User: The target is small redox-active disulfide protein 2 from the Terrabacteria group, or one domain of it: MNIKVLGSGCKNCTTVEKNVKEALQQLNLQGDVEKVTDFKSIAEYGVMKTPGLVVNDKVVASGKVPTVDEIKSLLAK

The starting design is a 70-residue minibinder: SRREEYAREFLREEVVRLVVRKGRAQGLSFHEIVEGQFEQVIEQVEDPDERYRRRVRRRIERAVRRRMAA

Predicted starting complex, target first:
Amino acid sequence: MNIKVLGSGCKNCTTVEKNVKEALQQLNLQGDVEKVTDFKSIAEYGVMKTPGLVVNDKVVASGKVPTVDEIKSLLAK
Amino acid sequence: SRREEYAREFLREEVVRLVVRKGRAQGLSFHEIVEGQFEQVIEQVEDPDERYRRRVRRRIERAVRRRMAA
């Protein structure tokens, strides 16, 4: 499972990363969590507002900080 | 300076073109595209004053408007 957190490393982006790691732990899932901070790369995903969350190359959230429970639902699909 | 580096990176032709293309494909307005990019650039700057914020916004607006008109 490949997970990317898109953003400049702001507080909200760090919170998304923390929530993703917690969601993975609660689901007993293994996943690589990568941070993407380059403006060109973020735009290539089509994310216009950060933080962005990409799961297996699909943008599942942008411009918000999903809760752990929201992320668990996104990962279960 | 650090301020100039952040603005220069965003204002690269390839970045602006990509942002406009993706934003229009999503049905975003000019203002929505500009605001999103403005927020991303401003996040990189510690304690930006009013003059700097207005300058950055104007530069982004001009770059985006030019691409959307083309």
């Amino acid at each position: 499972m490949n997970i990317k957190v898109l953003g400049s490393g702001c507080k909200n982006c760090t919170t998304v990363e923390k929530n993703v790691k917690e969601a993975l732990q609660q689901l007993n899932l293994q996943g690589d969590v990568e941070k993407v901070t380059d403006f060109k790369s973020i735009a290539e995903y089509g994310v216009m507002k950060t933080p962005g969350l990409v799961v297996n190359d699909k943008v599942v959230a942008s411009g918000k900080v999903p809760t752990v429970d929201e992320i668990k639902s996104l990962l279960a699909k | 300076s650090r301020r100039e580096e952040y603005a220069r990176e965003f204002l690269r032709e390839e970045v602006v073109r990509l942002v406009v293309r993706k934003g229009r494909a999503q049905g975003l307005s000019f203002h929505e595209i500009v605001e999103g990019q403005f927020e991303q650039v401003i996040e990189q700057v510690e304690d930006p004053d009013e003059r700097y914020r207005r300058r950055v916004r104007r530069r982004i607006e001009r770059a985006v408007r030019r691409r959307m008109a083309a």

Where does it sit?

Model: It covers the target's helical residues F39, K40, I42, A43 and E44, along with loop residues S8, C10 and G46 through T50. All structures here are computed, and each verdict rests on a predicted interface score, not a measured affinity.

User: Each step mutates the parent sequence, the best binder so far. What does E14D/Q44A do?

Model: E14, on binder helix 2, rests against target K40 and forms a salt bridge with it. Q44, on helix 3, hydrogen-bonds to target S8. The variant is about level by the score, so the parent sequence stays. D14 keeps the bridge while A44 only grazes S8, suggesting that the hydrogen bond is dispensable.

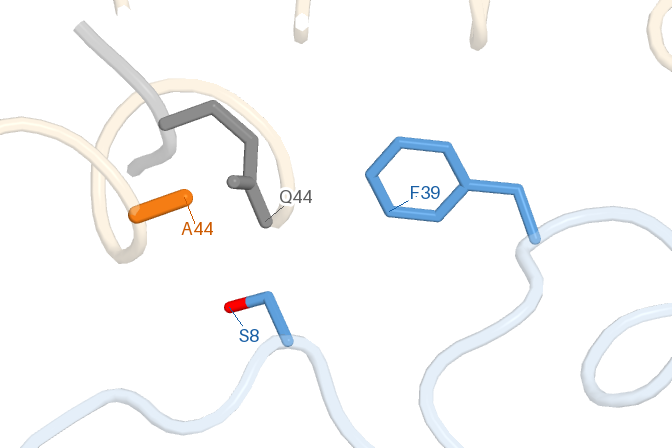
Q44A is shown near target S8 and F39, with the old side chain gray, the new one orange and target residues blue. The close-ups each come from a single predicted structure, whose polar contacts are dashed; the text counts only contacts that most of the models share.

User: And E14G/G23I?

Model: E14 pairs with target K40, and G23, also on helix 2, brushes target M48. By the score, this is far inferior. The binder cannot be placed reliably, so its contacts are unknown. Glycine cannot form the salt bridge and isoleucine may crowd M48; either could be responsible.

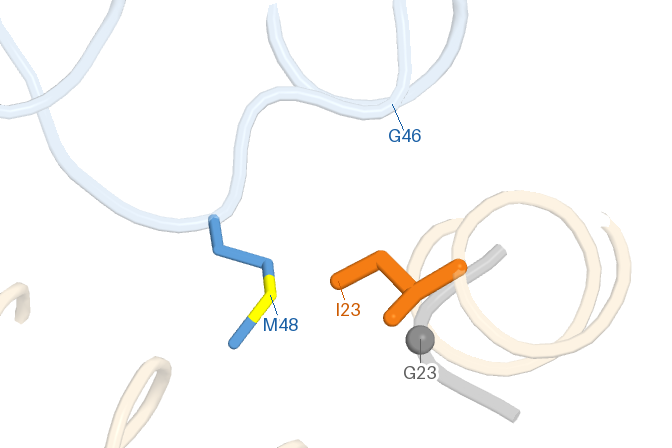
G23I is shown near target G46 and M48.

User: How about E9Y/V19W/Q26V?

Model: E9, on helix 1, lies against target F39, near the like-charged D38. On helix 2, V19 skims target A43 and M48, and Q26 hydrogen-bonds to the target's G46 backbone. The trio is far inferior, with no dependable model of the complex. Valine's side chain cannot make that bond, and tryptophan may be too bulky.

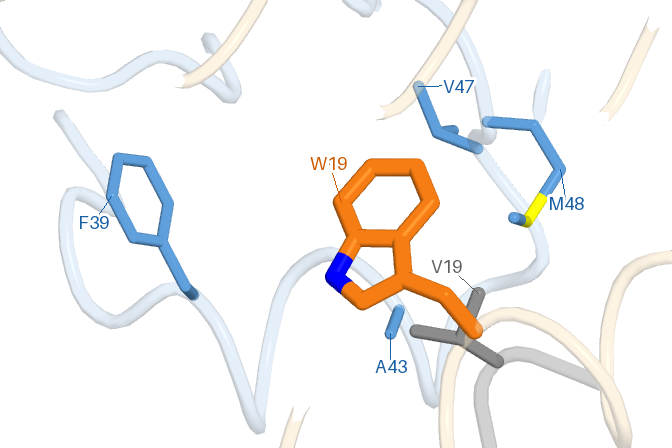
V19W is shown with target F39, A43, V47 and M48.

User: What happens with R12M/V15I/Q40A?

Model: Binder loop residue R12 grazes target K40, which V15 on helix 2 contacts more fully. Q40, on helix 3, hydrogen-bonds to the target's M48 backbone and leans on its T50. The result is inferior by the score, and its placement is uncertain. Alanine lacks glutamine's reach and amide, which may contribute.

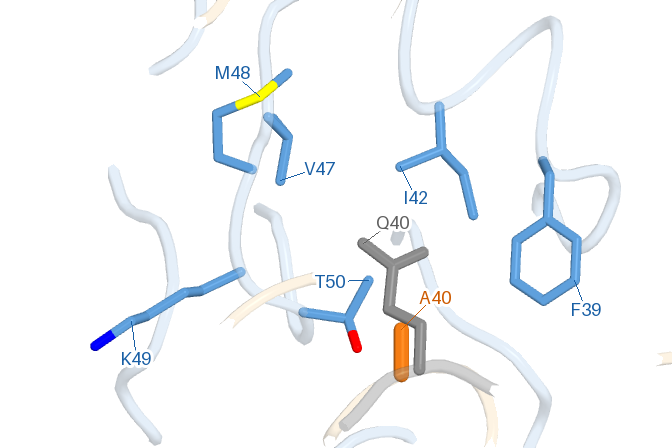
Q40A is shown with target I42, M48 and T50.

User: And K22V/Q40E?

Model: K22, on helix 2, lies along target E44 and G46, hydrogen-bonding to the E44 backbone; Q40 bonds to the target's M48 backbone. This pair ranks far inferior. No trustworthy arrangement emerges, but both mutations remove side-chain hydrogen-bond donors, which plausibly suit exposed backbone carbonyls.

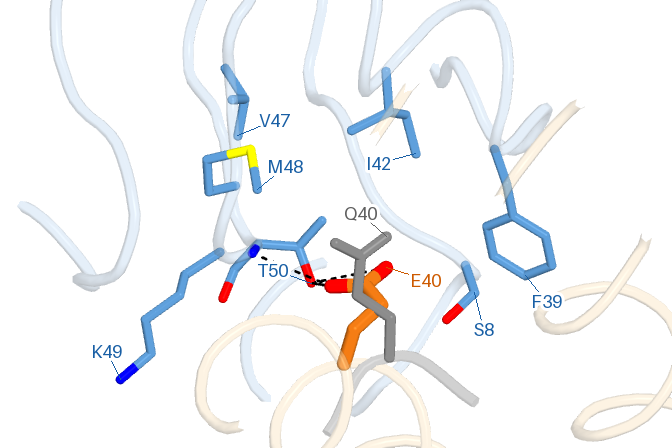
Q40E is shown with target I42, M48, K49 and T50.

User: What does Y6L/F10V do?

Model: Both aromatics sit on helix 1 and make only glancing contact with target F39. The variant is superior by the score and becomes the parent sequence. L6 and V10 both pack against F39, as does binder V41 now. Smaller aliphatic side chains may let the helices close around that ring, though neither mutation is tested alone.

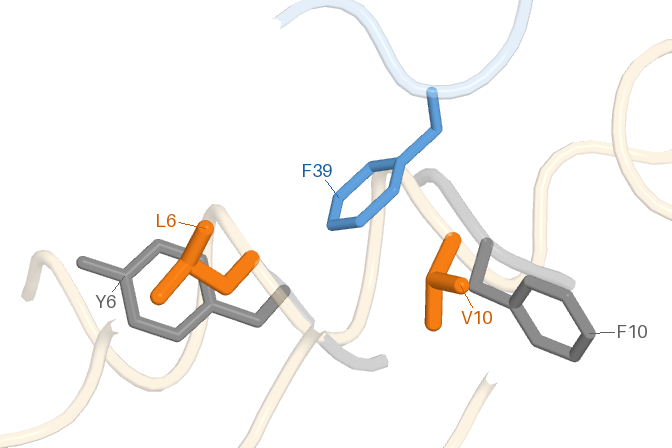
Y6L/F10V is shown around target F39.

User: From there, what about E9M/E14W?

Model: E9 contacts target F39, and E14 bridges to target K40. The score marks this as far inferior. M9 has no stable contact, and W14 touches K40 without a charge to pair with it. Binder Q44 gains target S8, but L6 loses F39 and V15 loses K40. The missing bridge and looser packing are likely costs.

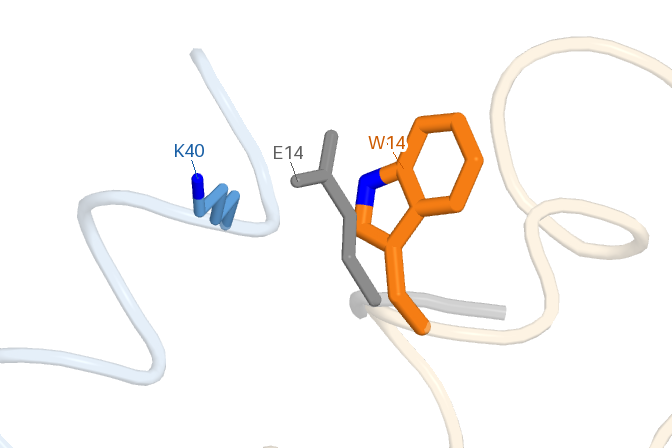
E14W is shown beside target K40.

User: And R12Q/Q40M?

Model: R12 now has no consistent partner, while Q40 bonds to the target's M48 backbone and touches its T50. This step is inferior by the score. Q12 is likewise unengaged, and M40 nestles against target F39, I42 and T50. That packing may not repay the lost hydrogen bond in this parent sequence.

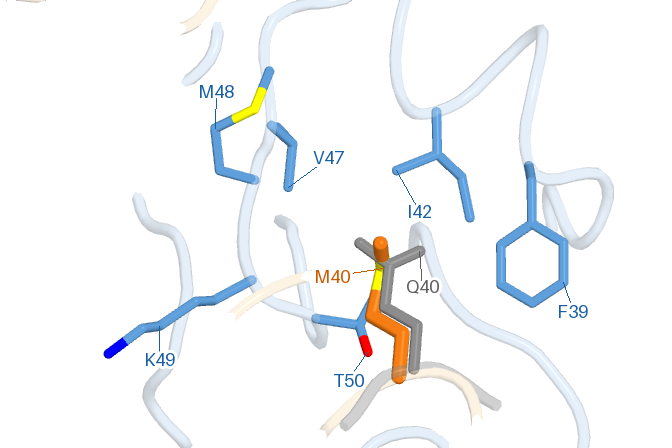
Q40M is shown with target F39, I42, M48 and T50.

User: How does L6W/L18K fare?

Model: L6 meets target F39, and L18, on helix 2, spans target K40, A43 and E44. It comes out far inferior, without a reliable binding geometry. Tryptophan may overfill the space by F39, and lysine would put a positive charge near K40, where leucine offers a nonpolar surface.

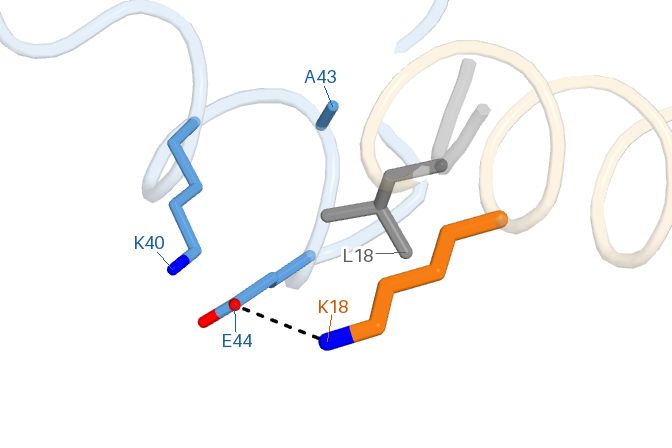
L18K is shown with target K40, A43 and E44.

User: What about L28R/Q40R?

Model: L28, in a binder loop, rests on target M48, and Q40 engages the target's M48 backbone and T50. By the score, the pair is far inferior. R28 still touches M48, joined by binder V19. R40 hydrogen-bonds to the target's F39 backbone and contacts its F39, I42 and T50. These contacts don't explain the drop; partly burying two positive charges might.

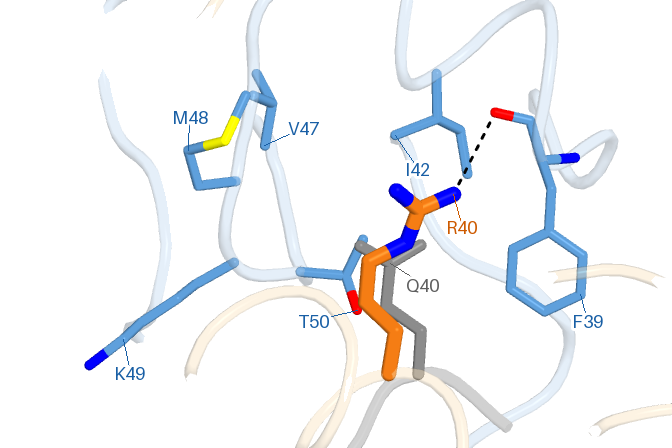
Q40R is shown with target F39, I42, M48 and T50.

User: And E9I/R12G/V41L?

Model: E9 and helix 3's V41 both contact target F39, while R12 has no lasting partner. The variant is far inferior to the parent sequence. I9 and L41 still reach F39, but binder L6 and V10 lose it, and V15 loses target K40. The helices may shift, through altered packing or a more flexible loop.

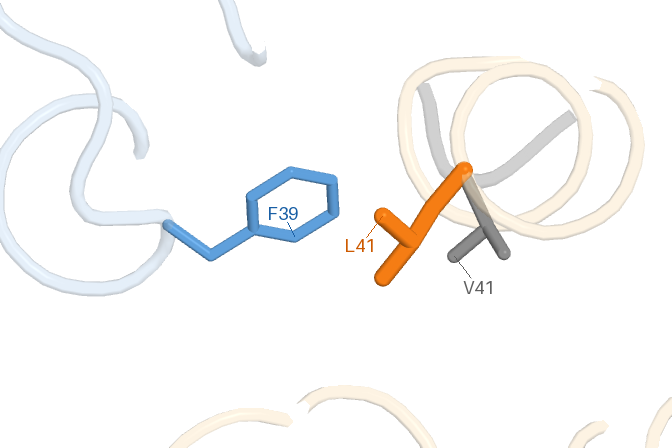
V41L is shown beside target F39.

User: What does E9W/E14Y do?

Model: The glutamates contact target F39 and K40, respectively. Replacing them gives an inferior score. Neither aromatic holds a contact, and binder L6 loses F39. Binder E43 gains a hydrogen bond to target S8, and Q44 meets target S8 and F39, apparently too little to offset losses that include the salt bridge.

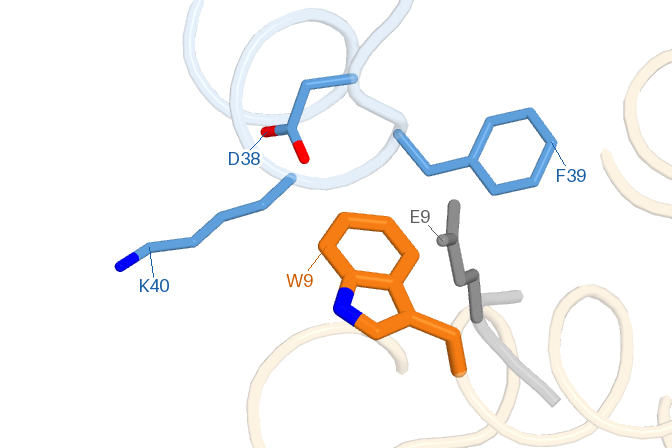
E9W is shown with target D38, F39 and K40.

User: How about G23R/Q44H?

Model: G23 brushes target M48, and Q44 now only skims target G9 and F39. This is far inferior by the score, and the model cannot settle on a placement. As with G23I, a large side chain may not fit at position 23, but histidine's share is unknown.

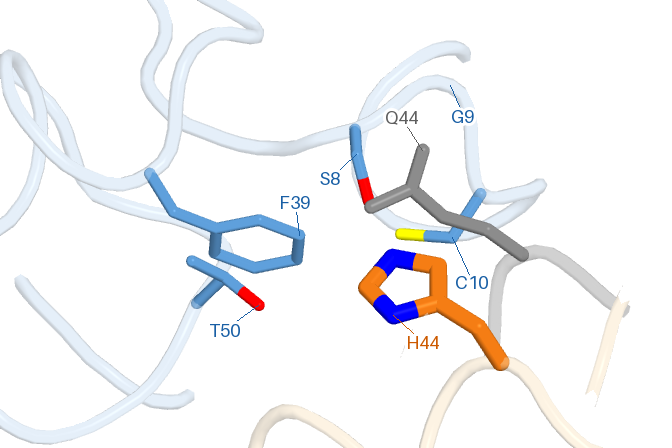
Q44H is shown with target S8, G9, C10 and F39.

User: And L18F/L28M?

Model: L18 covers target K40, A43 and E44, and L28 touches target M48. The pair proves inferior. M28 keeps its contact, but F18 loses A43. Binder Q44 gains target S8, while E9 nears the target's negatively charged D38. A flat ring may follow this helical surface less well than a branched side chain.

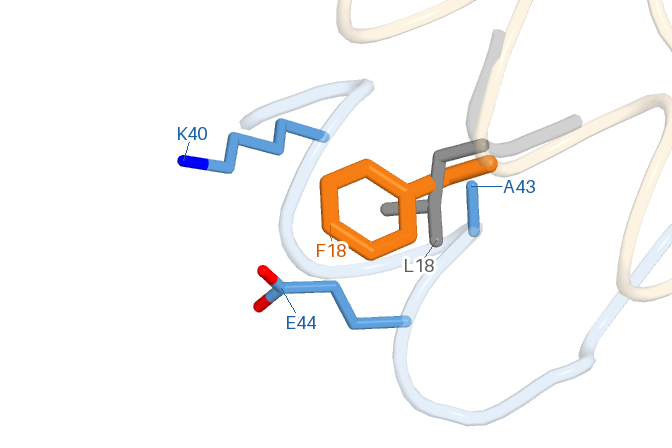
L18F is shown with target K40, A43 and E44.

User: What happens with G23K/E43D?

Model: G23 grazes target M48. Binder E43, on helix 3, lies against target C10 and hydrogen-bonds to target T50. The outcome is far inferior by the score. K23 bonds to the target backbone at V47 and M48, but binder Q40 loses its own M48 bond. D43 keeps C10 without the T50 bond. Lysine may displace Q40, and aspartate may be too short.

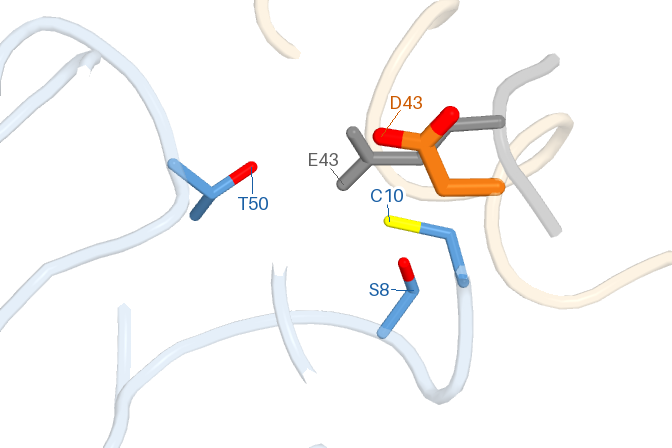
E43D is shown with target S8, C10 and T50.

User: And L6Y/Q37R/E43P?

Model: L6 contacts target F39, Q37 on helix 3 brushes target M48, and E43 engages target C10 and T50. Together the mutations are far inferior, leaving no credible model of the interface. Proline probably disrupts helix 3, although the restored tyrosine and new arginine could also matter.

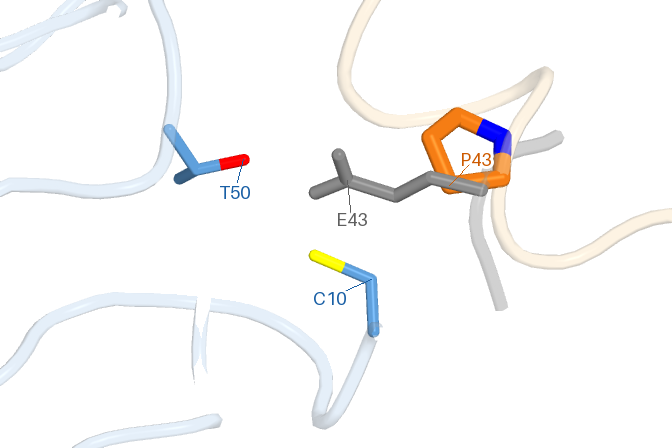
E43P is shown with target C10 and T50.

User: How does L18I/G36S fare?

Model: L18 spans target K40, A43 and E44, while G36, on helix 3, hardly reaches target M48 and K49. The score rates this superior, making it the parent sequence. I18 preserves leucine's contacts, and S36 rests against M48 and hydrogen-bonds to its backbone. That added bond is a plausible reason, though isoleucine's shape may help too.

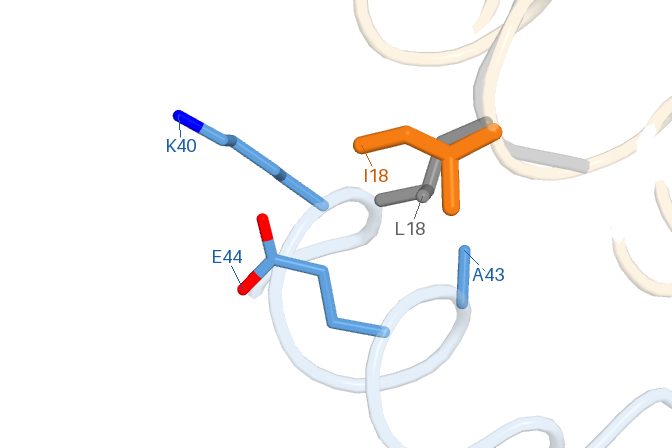
L18I is shown with target K40, A43 and E44.

User: From there, what about V10A/Q37R?

Model: V10 sits against target F39, and Q37 lightly touches target M48. This variant is inferior by the score. A10 still contacts F39, but R37 only grazes that ring and binder L6 loses it. Thinner hydrophobic cover may be the cost, though the arginine cannot be ruled out.

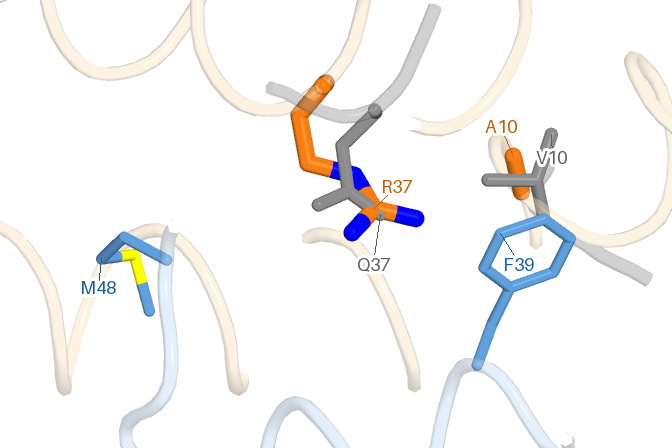
V10A/Q37R is shown with target F39 and M48.

User: And Q40M/V41L/Q44A?

Model: Q40 bonds to the target's M48 backbone and touches its T50, V41 contacts target F39, and Q44 rests on target G9. The combination is superior by the score and is carried forward. M40 packs across target I42, M48, K49 and T50. L41 and A44 make only faint contact, and binder L6 loses F39. Q40M also appears in an inferior step; perhaps it suits this parent sequence because S36 now supplies a bond to the M48 backbone. The accompanying mutations differ too, so that remains an inference.

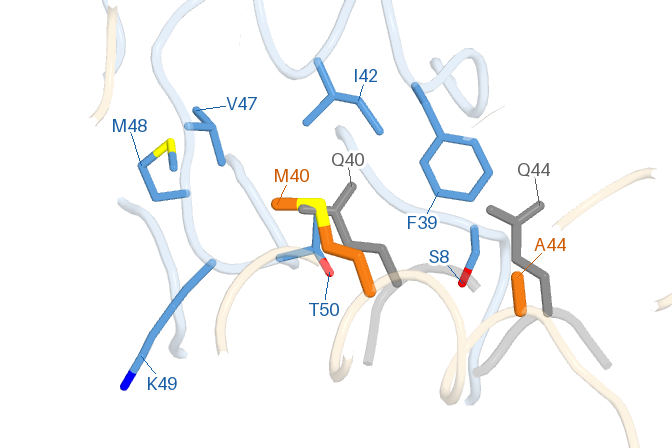
Q40M/Q44A is shown with target S8, F39, I42, M48, K49 and T50.

User: Which design is best overall?

Model: The one carrying Y6L/F10V/L18I/G36S/Q40M/V41L/Q44A is far superior to the start by the score, with a confidently predicted interface.

Its sequence is: SRREELAREVLREEVVRIVVRKGRAQGLSFHEIVESQFEMLIEAVEDPDERYRRRVRRRIERAVRRRMAA

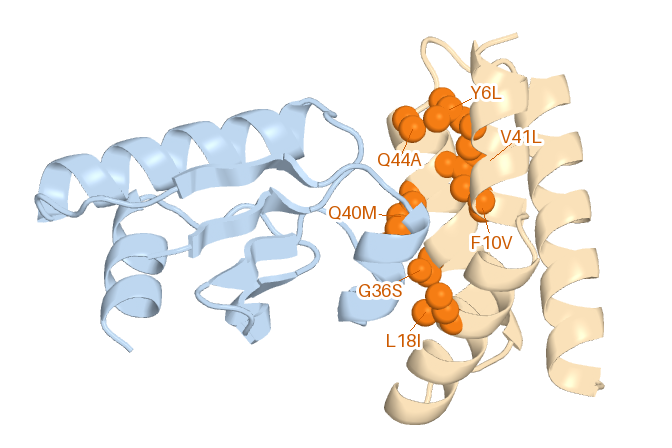
The whole complex is shown with the target pale blue, the binder pale orange and side chains that differ from the start as orange spheres.

User: What does this target want from a binder?

Model: The predictions favor moderately sized nonpolar side chains against the target helix: binder V10 and V15 around target F39, alongside E9, and I18 across target K40, A43 and E44. They also favor an acid at binder position 14, glutamate or aspartate, to pair with target K40.

Along the target backbone, they favor hydrogen-bond donors: binder K22 to target E44, Q26 to target G46, and S36 to target M48. Binder L28 covers M48, and E43 reaches target C10 and T50. With S36 present, a flexible methionine at binder position 40 fits between target I42 and the loop from M48 to T50.

They disfavor variants with large residues at binder position 23, aromatics at 6, 9, 14 or 18, a charge at 18 or 40, or proline in helix 3. Because every step combines mutations, these position-by-position preferences are inferred from patterns rather than isolated.